Engineer: The target is the bacterial ribonuclease VapC: MIAYVDSSVLLRKVLRQPGSLREWTAVGTGVASALAETECLRTLDRLRLRAGLSDQELARRRQTVFRLLESLEVVEVTAPVLARAAQPLPTELGTLDAIHLATALLWREHRGDDIVMATHDVSLARAARACGLTVVGASGA

The starting binder is a nanobody: QLQLVESGGGLVQAGGSMRLSCAASRNIDFAFYGWHRQAPGKQRELVAKIVLDIISYADSVKGRFTISRDNTKNTVYLQMNSLKVEDTAVYYCAALDVYEDLSYWGQGTQVTVSS

Here is the predicted structure of the unmutated complex.
Amino acid sequence: MIAYVDSSVLLRKVLRQPGSLREWTAVGTGVASALAETECLRTLDRLRLRAGLSDQELARRRQTVFRLLESLEVVEVTAPVLARAAQPLPTELGTLDAIHLATALLWREHRGDDIVMATHDVSLARAARACGLTVVGASGA
Amino acid sequence: QLQLVESGGGLVQAGGSMRLSCAASRNIDFAFYGWHRQAPGKQRELVAKIVLDIISYADSVKGRFTISRDNTKNTVYLQMNSLKVEDTAVYYCAALDVYEDLSYWGQGTQVTVSS
């Protein structure tokens, strides 16, 4: 399948958390925003600063982030993406989730292909469903 | 809204044991849990935490306290053995959501160790 993956999906893999996306092996083409790199790296930095993640663990987890992103089609955060994220939304979203949703919707429109929203974030999942996307990773808990 | 509720506190004699529980009202993605305590007239201090697979303790409680979690119940525990009078404090459960960069605190449970 073609799936848009947000940072919550990537982070569960990077951190080896329970409940990683079960559909991951079914993803033939993965799409992500360039924003996901920033979100993953900021989360790893918070782990170092607040929870005492060692320098060696940090380095390994950062390397995993870069390797995962190399395997994905990474979409830049462009002015059209930001403009779409600024439009009224069918359900409430924060700014970062709105950018993820806008990226997925514009990718579908530009490519003419269906795309599945892969996220563990409940708010993003709800908004994506309200926009007519199939969602994995939030309802299968 | 996420809620953390501590329970299991009370009065115990020095040398005794007590188990604290912290129940989270829902699962938090990327949440890391810890126990803190605040003795009268002192600042809140970290007692124990679980970060990924890494458990750590304050030096004052090493060998006596054990932190654990039950993911099926969204509950974190603090087993306190060989209690000392200086362990008397209000004990707080804390959860850190590192993805959303938010911290959550319980209302606390009193532990009183009498000699």

How does it sit?

Analyst: Structures and binding outcomes here are all computed, with nothing measured. Numbering runs sequentially along each chain, without an antibody scheme.

In CDR1, Asp29 pairs with target Arg12, and Phe30 lies against target Ser8, Leu11, Arg12 and Gln17. CDR2 covers target Leu15, Ala51 and Leu53. In CDR3, the backbones of Val98 and Tyr99 hydrogen-bond to target Arg46, Asp101 pairs with target Arg46 and Arg50, and Glu100 sits near target Asp121. The site is mostly helical.

Engineer: What does L96Y do in CDR3?

Analyst: It gives a predicted gain and becomes the running best. Leu96 touched only target Arg50, while tyrosine also reaches target Leu47. The broader ring probably covers this helix better.

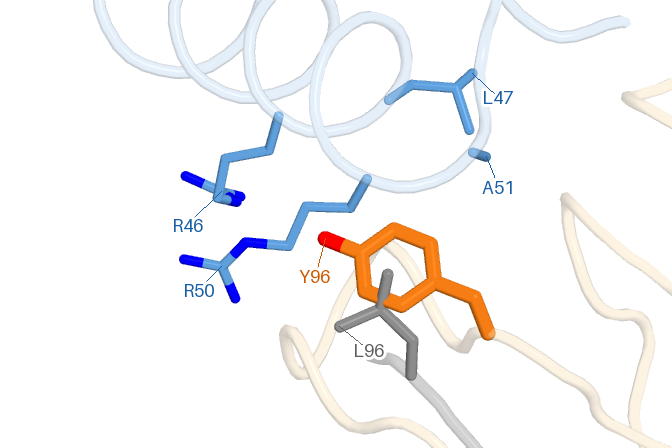
L96Y beside target Leu47 and Arg50, with the old side chain gray, the new one orange and target residues blue. Here and below, any dashes link polar atoms that lie close in one sampled model; the text follows the consensus of the predictions, so the two can differ.

Engineer: And F32E in CDR1?

Analyst: Predicted binding is essentially unchanged, so the edit is not kept. A contact with target Ala51 gives way to a salt bridge with target Arg50. The pose shifts and CDR2 loses some hydrophobic contacts, which may cancel the benefit.

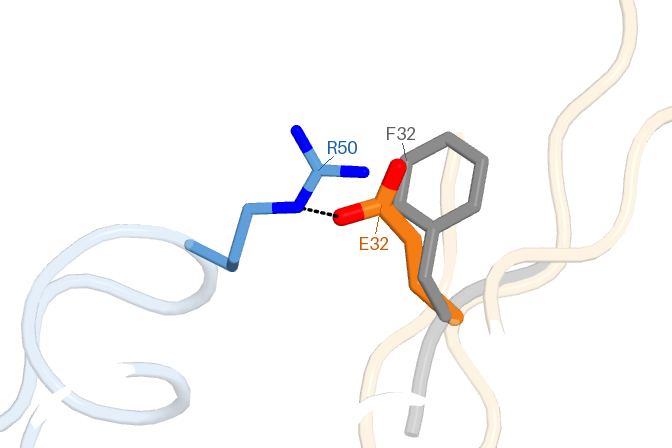
F32E near target Arg50, with the old binder laid onto the new pose.

Engineer: What about F32E+V98L?

Analyst: That is a large predicted gain, and both edits carry forward. The pose shifts, and Glu32 again pairs with target Arg50. Val98 touched target Thr43 and Leu47, whereas leucine spans Arg46, Leu47 and Arg50, keeping the backbone hydrogen bond. Since F32E alone was neutral, leucine appears to make the difference, possibly in cooperation with the glutamate.

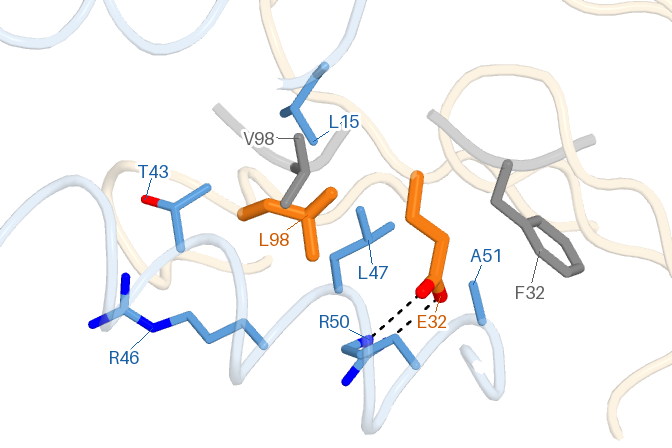
F32E+V98L with target Thr43, Arg46, Leu47 and Arg50.

Engineer: How does I54T+L98V compare?

Analyst: It scores far below the running best. In CDR2, Thr54 loses isoleucine's contact with target Ala51. Valine returns to target Thr43 and Leu47, the pose shifts, and the binder's Glu32 loses its salt bridge. This fits a preference for Leu98, though either edit could contribute.

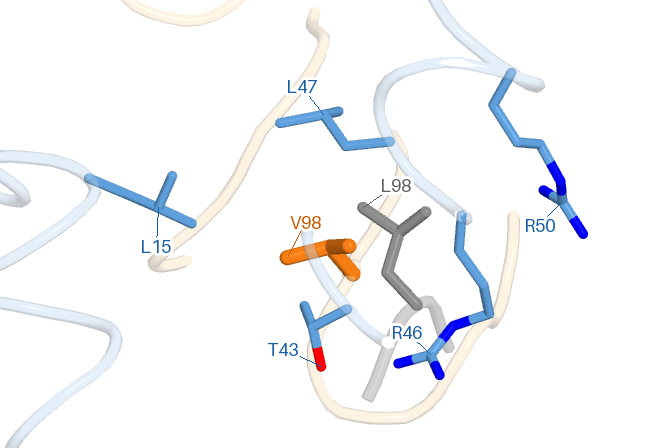
L98V with target Thr43, Arg46, Leu47 and Arg50.

Engineer: Suppose CDR1 takes two tyrosines, F30Y+E32Y?

Analyst: Predicted binding is greatly reduced. Phe30 lay across target Ser8, Leu11, Arg12, Leu15 and Gln17; in a shifted pose, Tyr30 meets just Gln17 and Leu47. Tyr32 also touches target Leu47 and cannot form the salt bridge. Two likely anchors change together, so their costs cannot be separated.

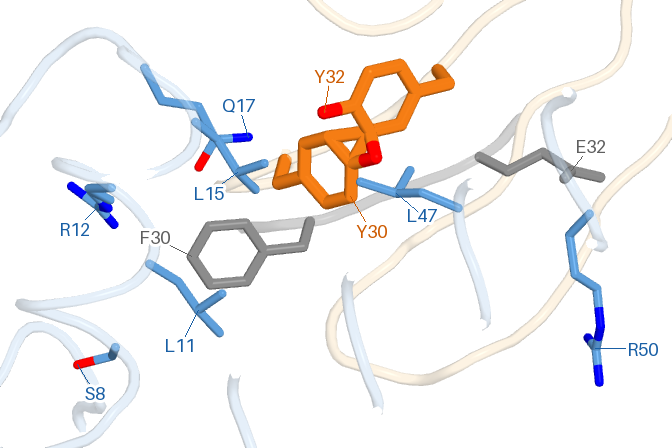
F30Y+E32Y with target Leu11, Gln17, Leu47 and Arg50.

Engineer: What happens with Y96E?

Analyst: A large predicted loss. Glutamate keeps the contact with target Arg50 and adds a salt bridge, while the binder's Leu98 stops packing against target Arg46. With Glu32 already supplying a negative charge, a ring may be more useful here than a second acid that is costly to strip of water.

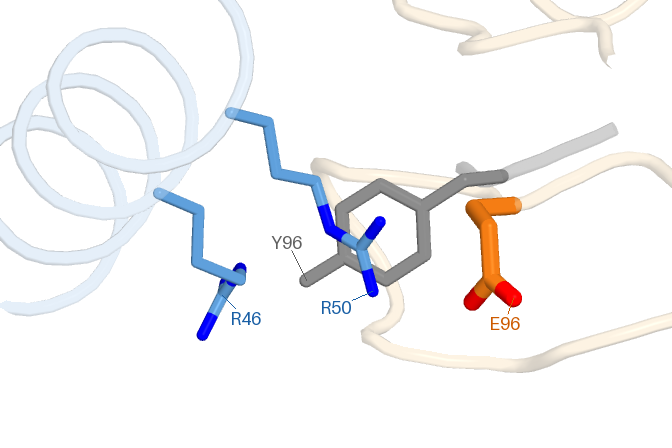
Y96E beside target Arg46 and Arg50.

Engineer: And L98I+D101S, both in CDR3?

Analyst: The pair is expected to reduce affinity. Isoleucine, which branches closer to the backbone, retains target Arg46 and Leu47 but misses Arg50. Ser101 still touches target Arg46, without aspartate's salt bridge. Either loss could matter.

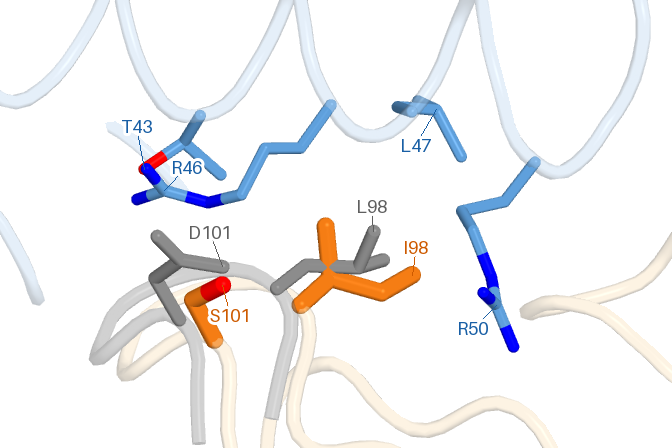
L98I+D101S with target Arg46, Leu47 and Arg50.

Engineer: What about L98W+D101A at the same positions?

Analyst: It scores far below the running best. No reliable pose emerges, so the new contacts are unknown. Tryptophan may be too bulky for leucine's place, and alanine cannot pair with target Arg46, but these explanations are conjecture.

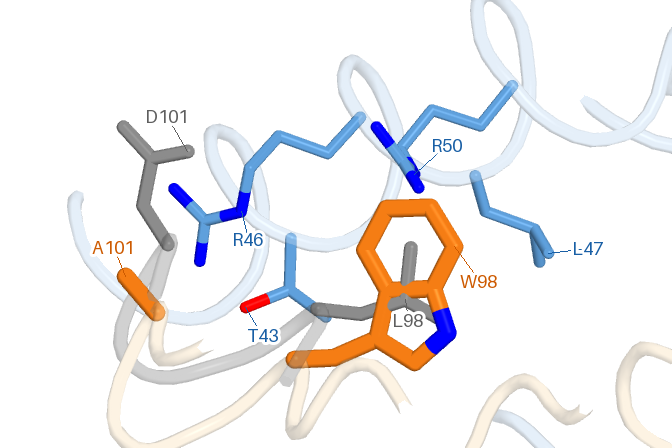
L98W+D101A with target Thr43, Arg46, Leu47 and Arg50.

Engineer: How does I54T+L102P fare?

Analyst: Predicted binding is sharply reduced, and the contacts do not explain it. Thr54 still touches target Ala51, and CDR3 position 102 has no lasting target contact before or after. Proline might strain the loop, but I54T cannot be ruled out.

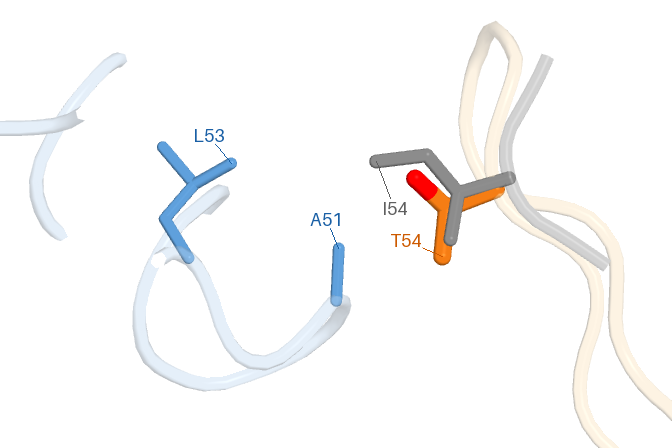
I54T near target Ala51 and Leu53.

Engineer: What does L98S do alone?

Analyst: It brings a large predicted loss. Serine keeps the backbone hydrogen bond to target Arg46 and touches target Leu47, but gives up leucine's packing against both arginines. This single edit suggests that the nonpolar side chain matters in its own right.

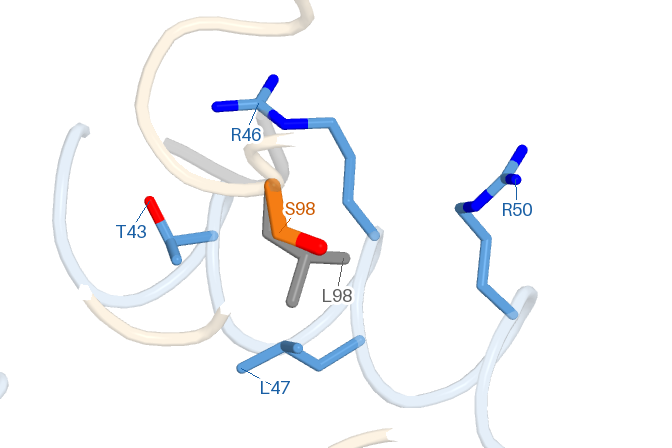
L98S with target Arg46, Leu47 and Arg50.

Engineer: And restoring leucine with Y96L?

Analyst: That scores below the running best, so Tyr96 stays. Both residues touch target Arg50, though the binder's Lys49 now sits near that like charge. Tyrosine is favored in two backgrounds, perhaps because a flat ring suits arginine's flat, charged end.

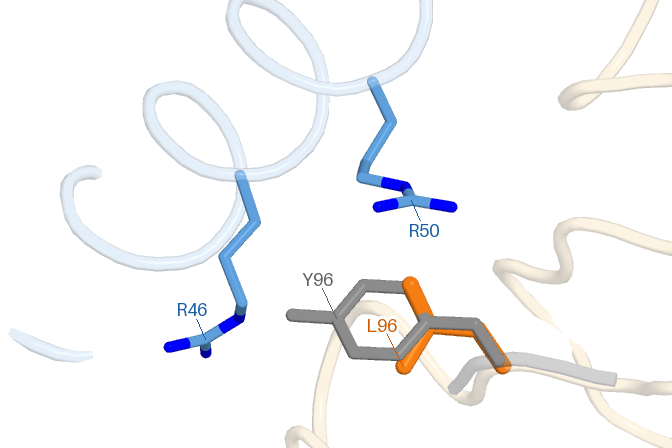
Y96L beside target Arg46 and Arg50.

Engineer: What about V51F in CDR2?

Analyst: It is expected to reduce affinity greatly. Valine rested against target Ala51. Phenylalanine goes to target Leu47 instead, and the binder's Leu52 loses its own contact there. The larger ring seems to displace its neighbor.

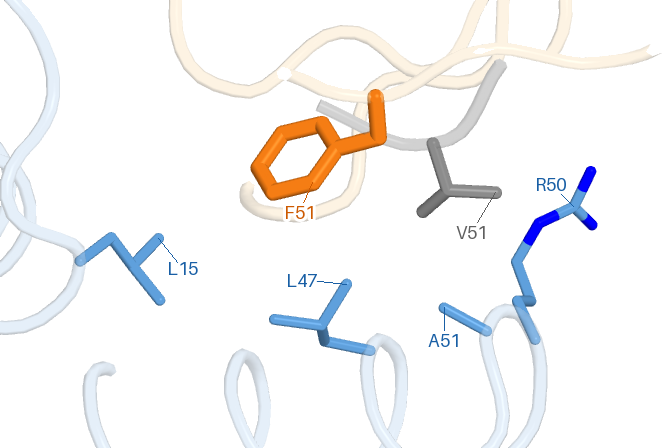
V51F with target Leu15, Leu47 and Ala51.

Engineer: What comes of Y99F+E100R in CDR3?

Analyst: Predicted binding is improved, making this variant the running best. Phe99 retains tyrosine's packing against target Ser7, Leu11 and Glu39, without the hydrogen bond to Glu39. Glu100 faced a like charge in target Asp121, whereas arginine forms salt bridges with target Asp97 and Asp121. The charge reversal is a plausible explanation, although this variant does not isolate it.

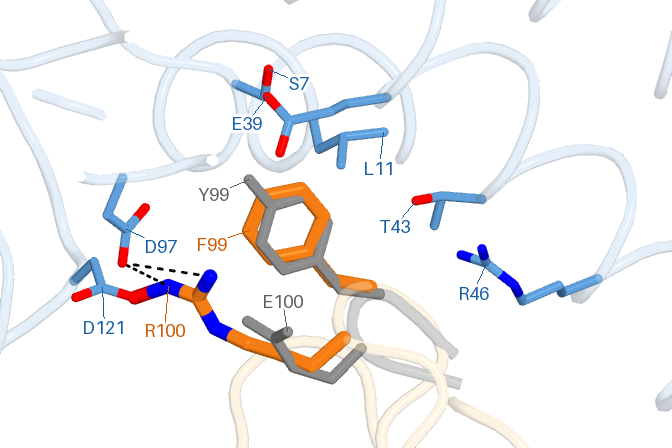
Y99F+E100R with target Leu11, Glu39, Asp97 and Asp121.

Engineer: From there, what does F99Y+D101N do?

Analyst: It scores about level, and the running best stands. Tyrosine regains the hydrogen bond to target Glu39. Asn101 touches target Arg46 as Asp101 did, the aspartate having no salt bridge in this background. Unless the edits offset each other, neither the hydroxyl nor that charge seems important.

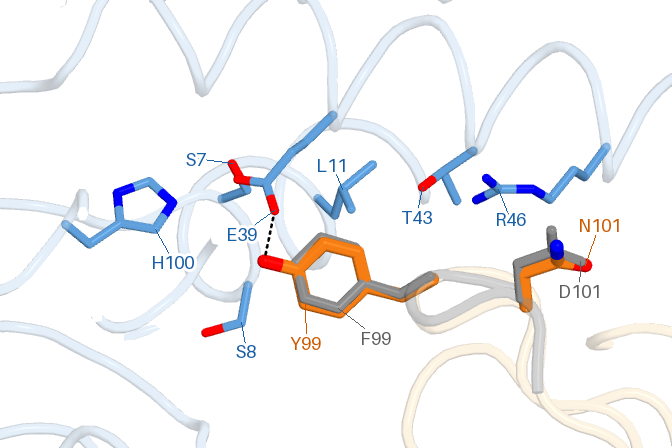
F99Y+D101N with target Ser7, Leu11, Glu39 and Arg46.

Engineer: And L52N in CDR2?

Analyst: The predicted loss is large. Leucine lay against target Leu15 and Leu47, and asparagine trades both for a hydrogen bond to target Gln17. That polar bond apparently cannot replace the covering of a hydrophobic patch.

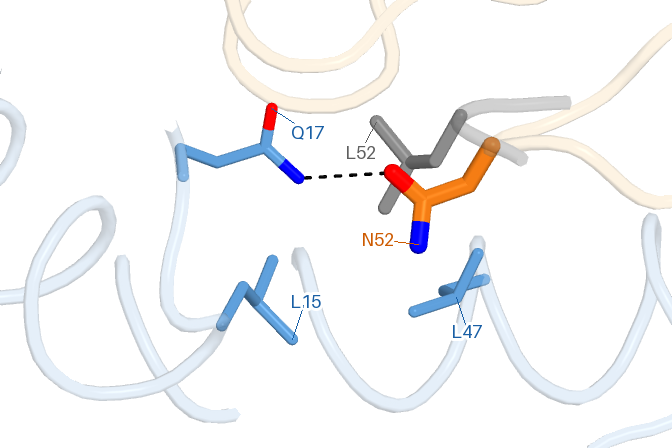
L52N with target Leu15, Gln17 and Leu47.

Engineer: How does E32F+I55T compare?

Analyst: It scores far below the running best. Phe32 touches target Arg50 but forfeits the salt bridge. CDR2 position 55 makes no consistent contact either way, though neighboring Ile54 comes off target Ala51. The missing charge pair may contribute, as may an indirect effect of threonine.

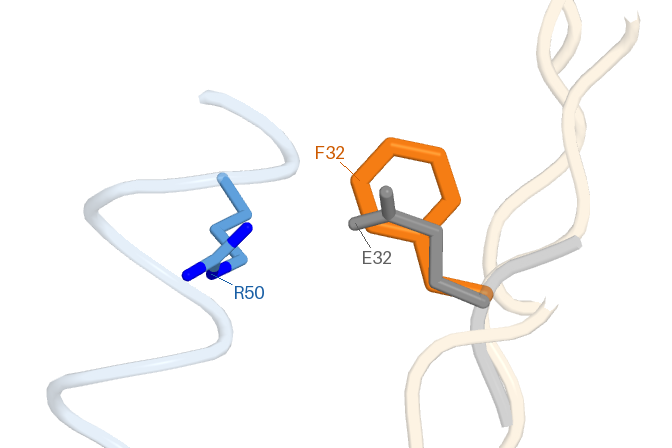
E32F beside target Arg50.

Engineer: What about S56K+F99L?

Analyst: Predicted binding is about the same, and neither edit is kept. In CDR2, Lys56 reaches target Ala51, which serine did not. Leu99 loses target Ser7 but keeps Leu11, Glu39 and the backbone bond to Arg46. Position 99 may not need a ring, though lysine could be compensating.

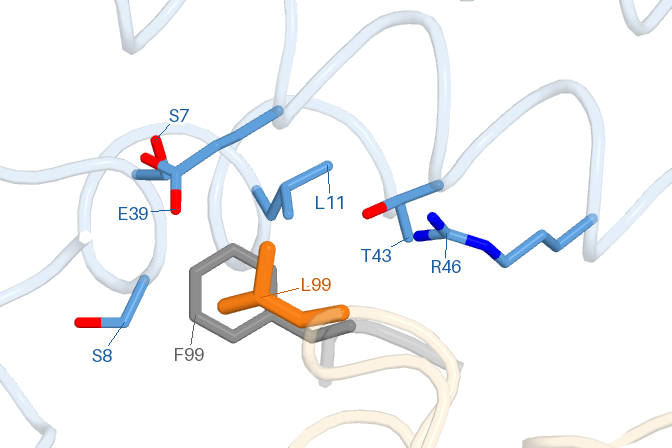
F99L with target Ser7, Leu11, Glu39 and Arg46.

Engineer: And F30N in CDR1?

Analyst: Predicted binding is greatly reduced. Phenylalanine covered target Leu11, Arg12, Leu15 and Gln17, while asparagine only hydrogen-bonds to Gln17. The binder's Arg100 also loses its bridge to target Asp97. As at position 52, a small polar group seems a poor substitute for broad nonpolar contact.

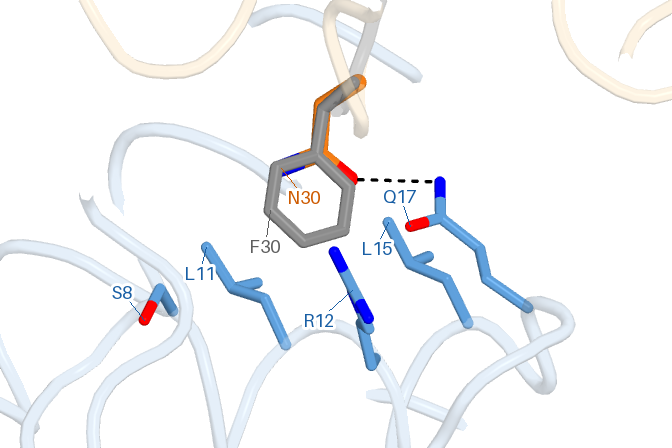
F30N with target Leu11, Arg12, Leu15 and Gln17.

Engineer: Which design ranks highest overall?

Analyst: The one carrying F32E+L96Y+V98L+Y99F+E100R, which scores far above the start and has a confidently predicted interface: QLQLVESGGGLVQAGGSMRLSCAASRNIDFAEYGWHRQAPGKQRELVAKIVLDIISYADSVKGRFTISRDNTKNTVYLQMNSLKVEDTAVYYCAAYDLFRDLSYWGQGTQVTVSS

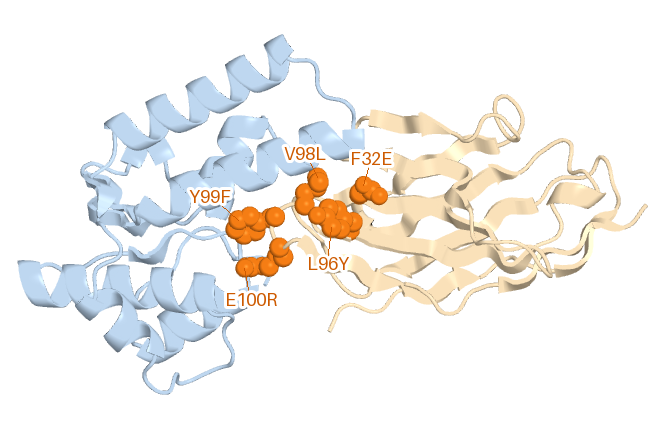
The final complex, with the target pale blue, the binder pale orange and side chains that differ from the start as orange spheres.

Engineer: So what does this target want from a binder?

Analyst: The predictions favor well-fitted nonpolar side chains over target Leu11, Leu15 and Leu47, supplied by the binder's Phe30, Leu52 and Leu98, with a compact Val51 alongside. Around target Arg50, they favor an aromatic Tyr96 and an acidic Glu32, and opposite target Asp97 and Asp121, a basic Arg100. Support for those two charges comes from paired edits.

Binder positions 99 and 101 appear more tolerant, with the backbone at 98 and 99 holding target Arg46. The predictions argue against small polar residues at 30, 52 or 98, a bulky ring at 51, and glutamate at 96, even when the replacement adds a hydrogen bond or salt bridge.